The target was a thiopeptide-type bacteriocin biosynthesis domain-containing protein from Streptomycetaceae.

Target sequence: MNDNGDPDDAVLLAQLDTTPGRADAWERLLAAADEFASRPHAEDDVRWEMPRRQPDGSMSFGRPVYGERVDRARRALSEVGAVTPAYHWTRHVPPRLPDDGSPLPPADAMRLATHIVRGERFGDGHIGKALEQGILQAVLASLATWHRDHQDHRDRSRG

Starting minibinder sequence: MYRVEIEGVTEEELDRELRRALRRNRREMREEARRMGQRYVWVRVKVISKYTGMILIKLRKVYVG

Predicted complex (target, then binder):
């Protein structure tokens, strides 16, 4: 870890809570990953609440109200430890999705999840923007793959 | 709508600055709420992340007593 609070990937990944008490949260995260993979966008994912106005200097800074599947994904990310204070998101530009279409590394998925979920407390629309850009979907997919891989390795090694 | 601006480096600092800004402006927010005939105000919080230069906008419904 450096002075800027961006731990090495291994230190971040250690924050993921694989204890049996979090099994239900991981199941919800996997279900969310599947939901967003099969249907990346849904009409009710984001709704804007007053005081929304028209754009001509009258402002469009209403606040978002996120739909149920988005809220489930947000909670699952937090409960499994992917959203973590160990990563000081206010000090870093969020990582980008790989340009070549390769899978998002799971530590970067954690960095993005933290930006998105904790950032929403200070800036409206982080989650909605992540949805529009395919970032939330990639984060969920990356962590789902990570979890499946670690379940498989653990089952083979120890059962 | 009432407007505040906060600036910081850490999440904890931003939380603290927000609380201070709301407290310092509580009288003006109450006056605005009364003028609007309601028990709350909408507060537009402009957050400046000093480290990255990011500007974040958060709209909050703040109940005033």
């Amino acid at each position: 870890m450096n002075d800027n609070g961006d731990p090495d990937d291994a230190v971040l990944l250690a924050q993921l809570d694989t204890t049996p008490g979090r099994a239900d949260a991981w199941e919800r995260l996997l279900a969310a990953a599947d939901e967003f993979a099969s249907r990346p966008h849904a009409e009710d994912d984001v709704r804007w609440e007053m005081p929304r106005r028209q754009p001509d200097g009258s402002m469009s800074f209403g606040r978002p109200v996120y739909g149920e599947r988005v809220d489930r994904a947000r909670r699952a990310l937090s409960e499994v430890g992917a959203v973590t204070p160990a990563y000081h998101w206010t000090r870093h530009v969020p990582p980008r999705l790989p340009d070549d279409g390769s899978p998002l590394p799971p530590a970067d998925a954690m960095r993005l999840a933290t930006h998105i979920v904790r950032g929403e407390r200070f800036g409206d629309g982080h989650i909605g923007k992540a949805l529009e850009q395919g970032i939330l979907q990639a984060v969920l997919a990356s962590l789902a793959t990570w979890h499946r891989d670690h379940q498989d390795h653990r089952d083979r090694s120890r059962g | 709508m009432y407007r505040v601006e906060i600036e910081g480096v850490t999440e904890e600092e931003l939380d603290r600055e927000l609380r201070r800004a709301l407290r310092r402006n509580r009288r003006e927010m109450r006056e605005e709420a009364r003028r609007m005939g309601q028990r709350y105000v909408w507060v537009r919080v402009k957050v400046i992340s000093k480290y990255t230069g990011m500007i974040l906008i958060k709209l909050r419904k703040v109940y005033v007593g």

All structures and binding effects described here were predicted by computation, and none was measured.

L56H gave a much worse predicted binder than the starting sequence. In strand 3 of the binder, L56 had rested against the rings of target W89, F122 and H126, whereas the mutant could not be placed on the target with confidence. A polar imidazole was presumably a poor substitute for leucine in these aromatic surroundings.

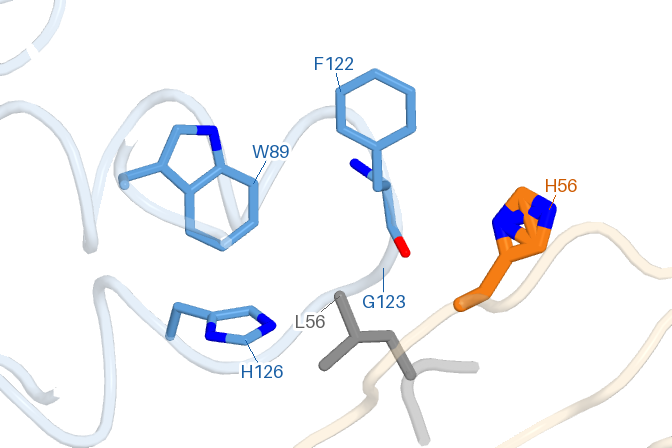
The L56H site, with the old side chain in gray, the new one in orange, and target W89, F122, G123 and H126 in blue. Dashes in these pictures mark polar contacts in a single prediction; the text follows the consensus of the predictions, so the two can differ.

Compared with the parent sequence (the best design so far), the D15E mutant ranked about equally for predicted binding. Either acid at this helix 1 position formed a salt bridge with target R121 and lay against target F122. The charge pair apparently tolerated an extra methylene without profiting from it, and D15 was retained.

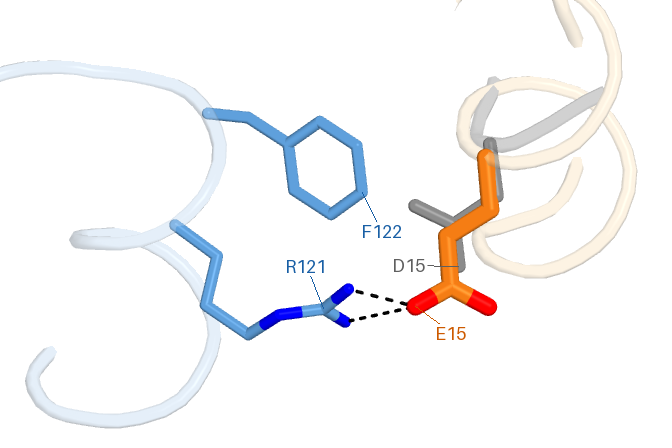
D15E beside target R121 and F122.

When T10D was modeled, the complex was stabilized, and this mutant became the parent sequence. Both side chains only grazed target T90 and R91. Elsewhere, binder R44 met target F61 and binder T52 left target R91, but the contacts offered no clear explanation. Position 10 lies in the loop immediately before helix 1, where aspartate may cap the helix and complement its dipole. Its charge may also have suited the nearby target R91.

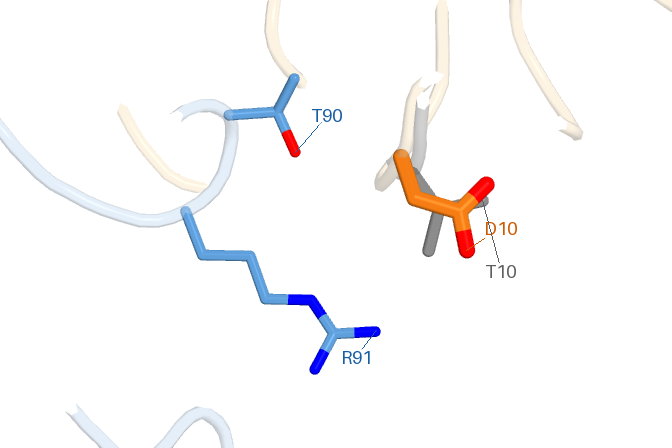
T10D with target T90 and R91.

The S49F mutant looked like a much better binder than the parent sequence in the predictions, and it was carried forward. In strand 2, serine had donated a hydrogen bond to the backbone of target T90. Phenylalanine gave up that bond and settled against target W89, T90 and F122, while binder L56 shifted from target W89 toward G123. Covering this largely aromatic surface probably outweighed both the missing bond and the contacts that binder M36 and R44 lost with target P55 and F61, respectively.

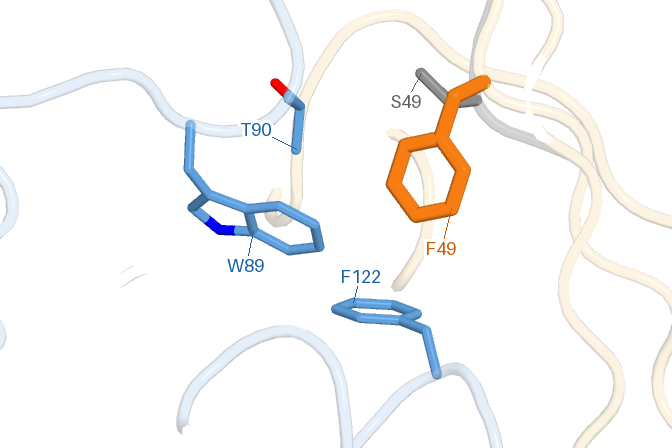
S49F with target W89, T90 and F122.

With W42V in place, predicted binding stayed level. The strand 2 tryptophan had touched target F61 and R63, of which the smaller valine reached only F61, and binder E11 also ceased to pack against target R118. The full reach of the indole therefore seemed dispensable, although the parent sequence kept W42.

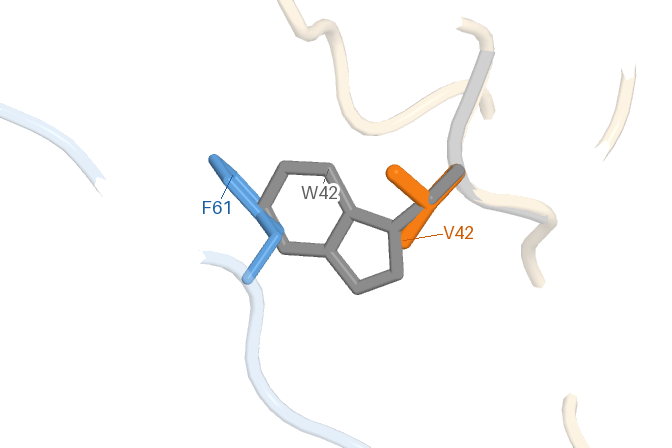
W42V near target F61, with the old binder superimposed on the new pose.

F49M+I57V probably made no real difference to predicted affinity, and the pair was not adopted. Methionine at binder position 49 maintained contact with target W89 and T90 but not F122. In strand 3, valine preserved the hydrogen bond between the backbones of binder residue 57 and target D124, an interaction that requires no particular side chain. Unless the mutations offset one another, a flexible nonpolar residue could stand in for the ring at position 49.

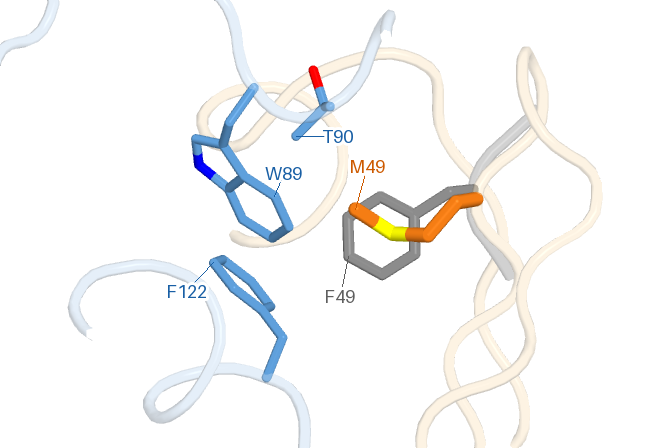
F49M with target W89, T90 and F122.

M54I produced no appreciable change in predicted binding. In strand 3, methionine had only brushed target W89. Isoleucine instead lay against target V93, as did binder T52 in this mutant, while binder E11 lost its packing against target R118. Exchanging these nonpolar residues appeared to rearrange contacts without net benefit, so M54 remained.

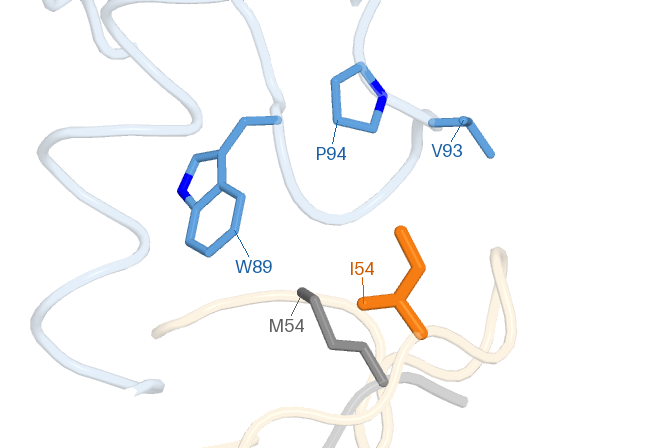
M54I alongside target W89, V93 and P94.

Against the parent sequence, the E11M mutant ranked far lower for predicted binding. From the start of helix 1, glutamate had formed salt bridges with target R118 and R121, accepted a hydrogen bond from target W89, and lain against W89 and F122. No reliable binding arrangement emerged for the mutant. Methionine offers comparable length but no carboxylate, which suggested that the charged and polar interactions were central to this site.

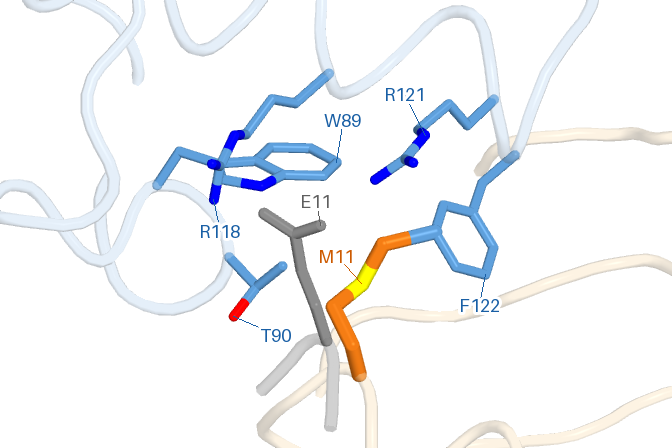
E11M among target W89, T90, R118, R121 and F122.

Modeling D10L strongly destabilized the complex, and aspartate was kept. Aspartate had made only glancing contact with target T90, and leucine did little more with target H88, T90 and R91, although binder V9 gained a contact with R91. These changes did not account for so large a loss. Helix capping would fit the order of aspartate, threonine and leucine, since the first two can accept hydrogen bonds from the exposed amides at the start of a helix and leucine cannot.

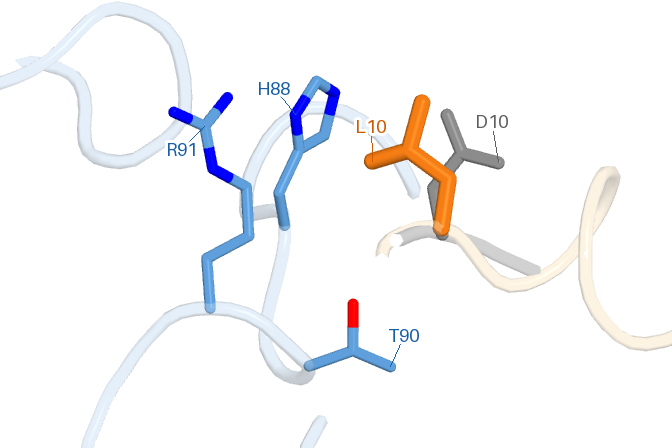
D10L with target H88, T90 and R91.

The F49L+L59H mutant appeared to be a better binder in the predictions and became the new parent sequence. In strand 3, histidine kept the contact with target F61 and the backbone hydrogen bond to target D124, lost contact with target R63, and added a side-chain hydrogen bond to D124. Leucine at position 49 touched target T90 but no longer W89 or F122.

Elsewhere, binder M1, M54 and L56 gained contacts with target F61, P94 and W89, respectively, while binder V47 left target F122 and binder L56 left target G123. The added hydrogen bond was a plausible contributor, but neither mutation was tested alone, so the gain could be assigned only to the pair.

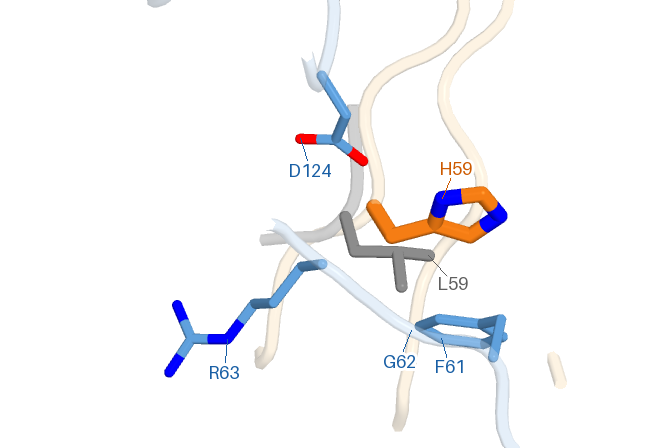
L59H with target F61, G62, R63 and D124.

With Y51F introduced, computed binding held steady. Tyrosine and phenylalanine at this binder loop position both leaned against target R91. The hydroxyl group, which is all that distinguishes them, thus seemed to contribute little, and the parent sequence was unchanged.

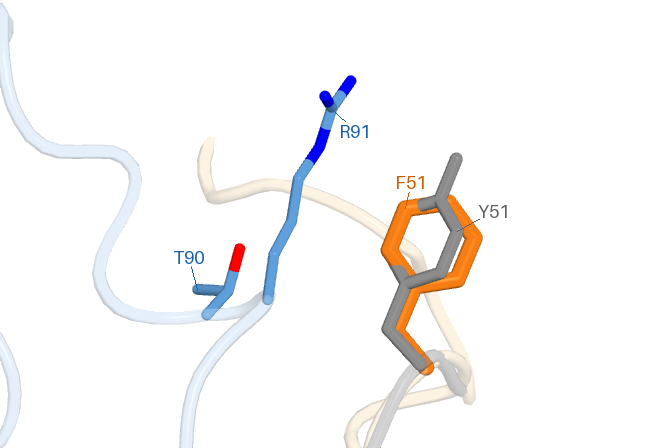
Y51F beside target T90 and R91.

For Y51D, the likeliest reading was no real difference in predicted affinity. Aspartate stayed in contact with target R91, as tyrosine had, and also formed a salt bridge with it. The attraction may have been offset by the loss of the ring or by the cost of stripping water from the charged groups. Y51 was again retained.

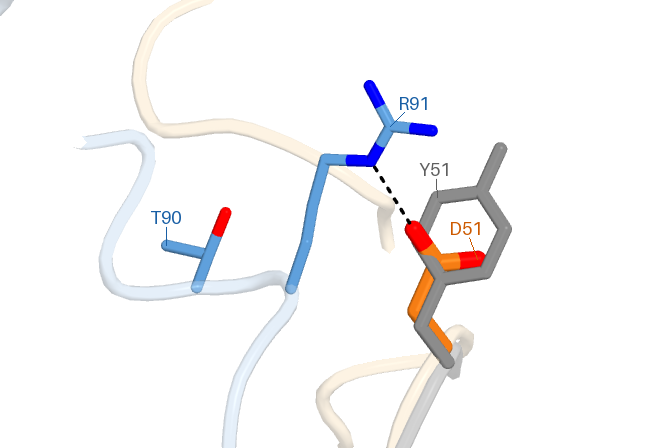
Y51D beside target T90 and R91.

L14I left predicted binding essentially unchanged and was not carried forward. Both isomers reached from helix 1 to target F122, although binder K58 lost its contact with target G123 in the mutant. This part of the aromatic surface seemed to accept either branching pattern in a nonpolar side chain of the same size.

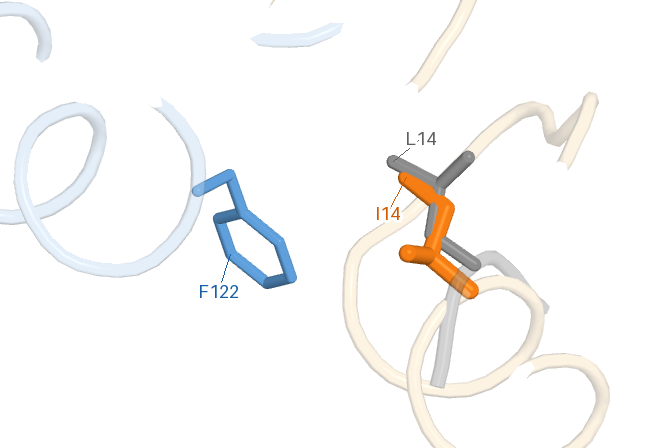
L14I next to target F122.

Relative to the parent sequence, the E11K+K58E mutant ranked far lower for predicted binding, and its position on the target was uncertain. Binder E11 had paired with target R118 and R121. In strand 3, binder K58 had paired with target D124, donated a hydrogen bond to the backbone of target E120, and run alongside target R121, F122 and G123. Each reversal would bring like charges together in the parent arrangement, making repulsion a likely cause, though the share due to each mutation was unresolved.

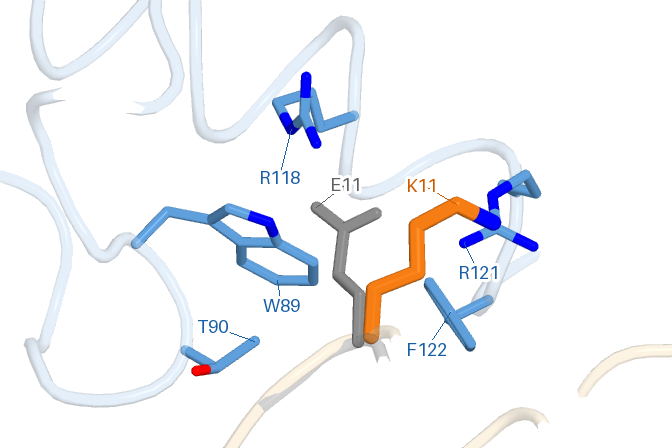
E11K with target W89, T90, R118, R121 and F122, the mutant being superimposed on the earlier design's pose.

When M1F+L49E was modeled, the complex was severely destabilized. The binder's terminal M1 had touched target F61, and its L49 had touched target T90, but the mutant yielded no dependable structure for comparison. A carboxylate at position 49, where nonpolar residues had fared well, may have been costly to bury. An effect of the bulkier ring at position 1 could not be excluded.

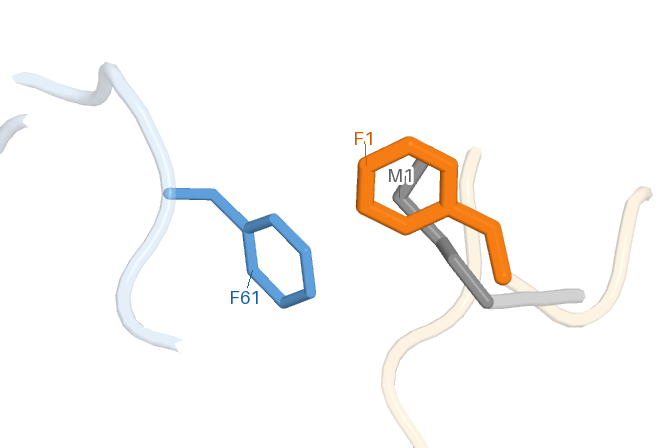
M1F next to target F61.

The E11V mutant emerged as a much worse predicted binder than the parent sequence. Valine still packed against target W89 and F122, but the hydrogen bond to W89 and the salt bridges to target R118 and R121 were gone. Together with E11M, this implied that nonpolar contact alone could not replace the glutamate carboxylate.

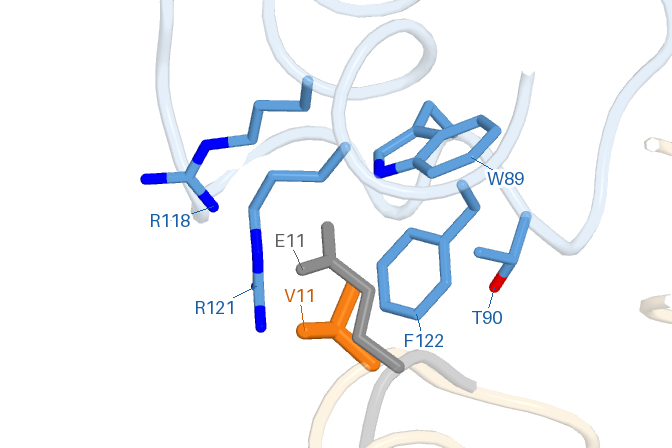
E11V among target W89, T90, R118, R121 and F122.

With K58N in place, predicted binding remained about level, and lysine was kept. Asparagine gave up the salt bridge to target D124 and the hydrogen bond to the backbone of target E120. It stayed against target F122 and bonded to that residue's backbone instead. Binder V47 also regained contact with target F122, and binder R60 formed a hydrogen bond to the backbone of target R121. These replacements may have compensated, and the lysine salt bridge did not appear essential.

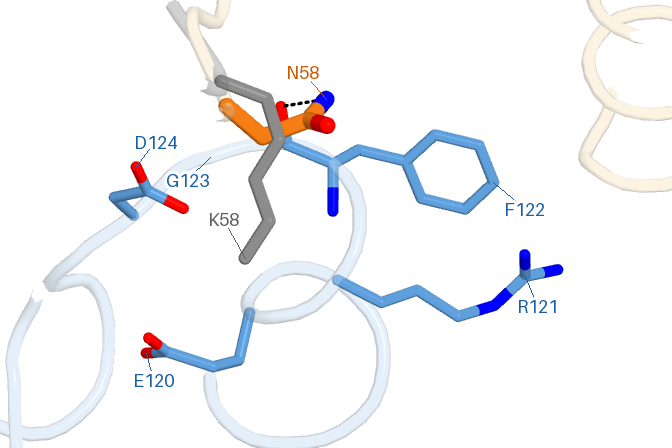
K58N with target E120, R121, F122, G123 and D124.

L49Q was best read as a loss in predicted affinity and was not adopted. Leucine had sat against target T90, whereas glutamine only skimmed target W89 and T90, and binder M1 lost its contact with target F61. Even an uncharged polar side chain thus seemed ill suited to this site, in keeping with the poorer showing of serine.

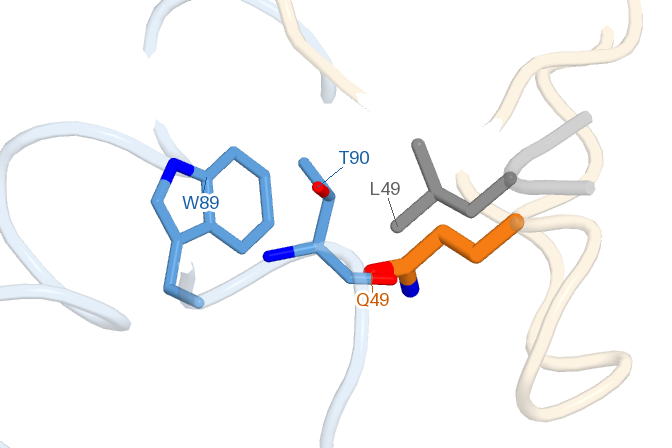
L49Q with target W89 and T90.

The best design overall was the F49L+L59H mutant, which differed from the starting sequence by T10D+S49L+L59H. It ranked far above the start for predicted binding, and its interface was modeled with confidence.

Final sequence: MYRVEIEGVDEEELDRELRRALRRNRREMREEARRMGQRYVWVRVKVILKYTGMILIKHRKVYVG

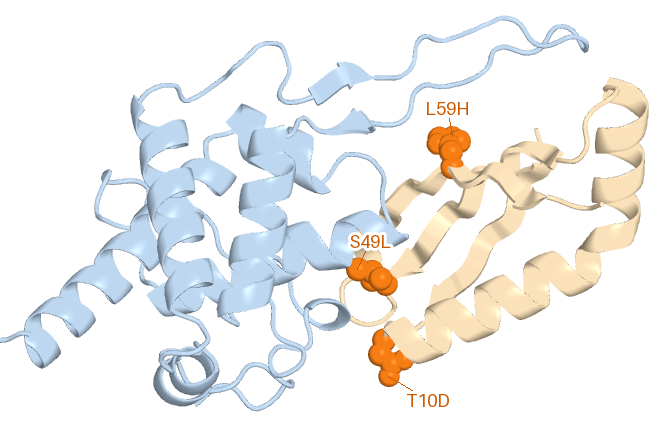
The whole final complex, with the target in pale blue, the binder in pale orange, and side chains that differ from the start as orange spheres.

Taken together, the predictions favored a binder that covered the target surface around W89, T90 and F122 with nonpolar side chains while satisfying the charges beside it. The clearest requirements were glutamate at binder position 11, facing target R118 and R121, and a hydrophobic residue such as leucine at position 56, against target W89, F122 and H126. Binder position 49 also favored a hydrophobic residue, with phenylalanine supported on its own and leucine and methionine within paired mutations. Aspartate was preferred at position 10, possibly as a helix cap. Strand 3 held target D124 through the backbone at binder positions 57 and 59, and H59, favored in combination with L49, added a side-chain hydrogen bond.

Binder positions 14, 15, 42, 51, 54, 57 and 58 tolerated the substitutions tested, and an added contact there did not by itself improve predicted binding. The predictions argued against removing or reversing the charge at position 11, placing leucine at position 10, and introducing polar or charged side chains at positions 49 and 56.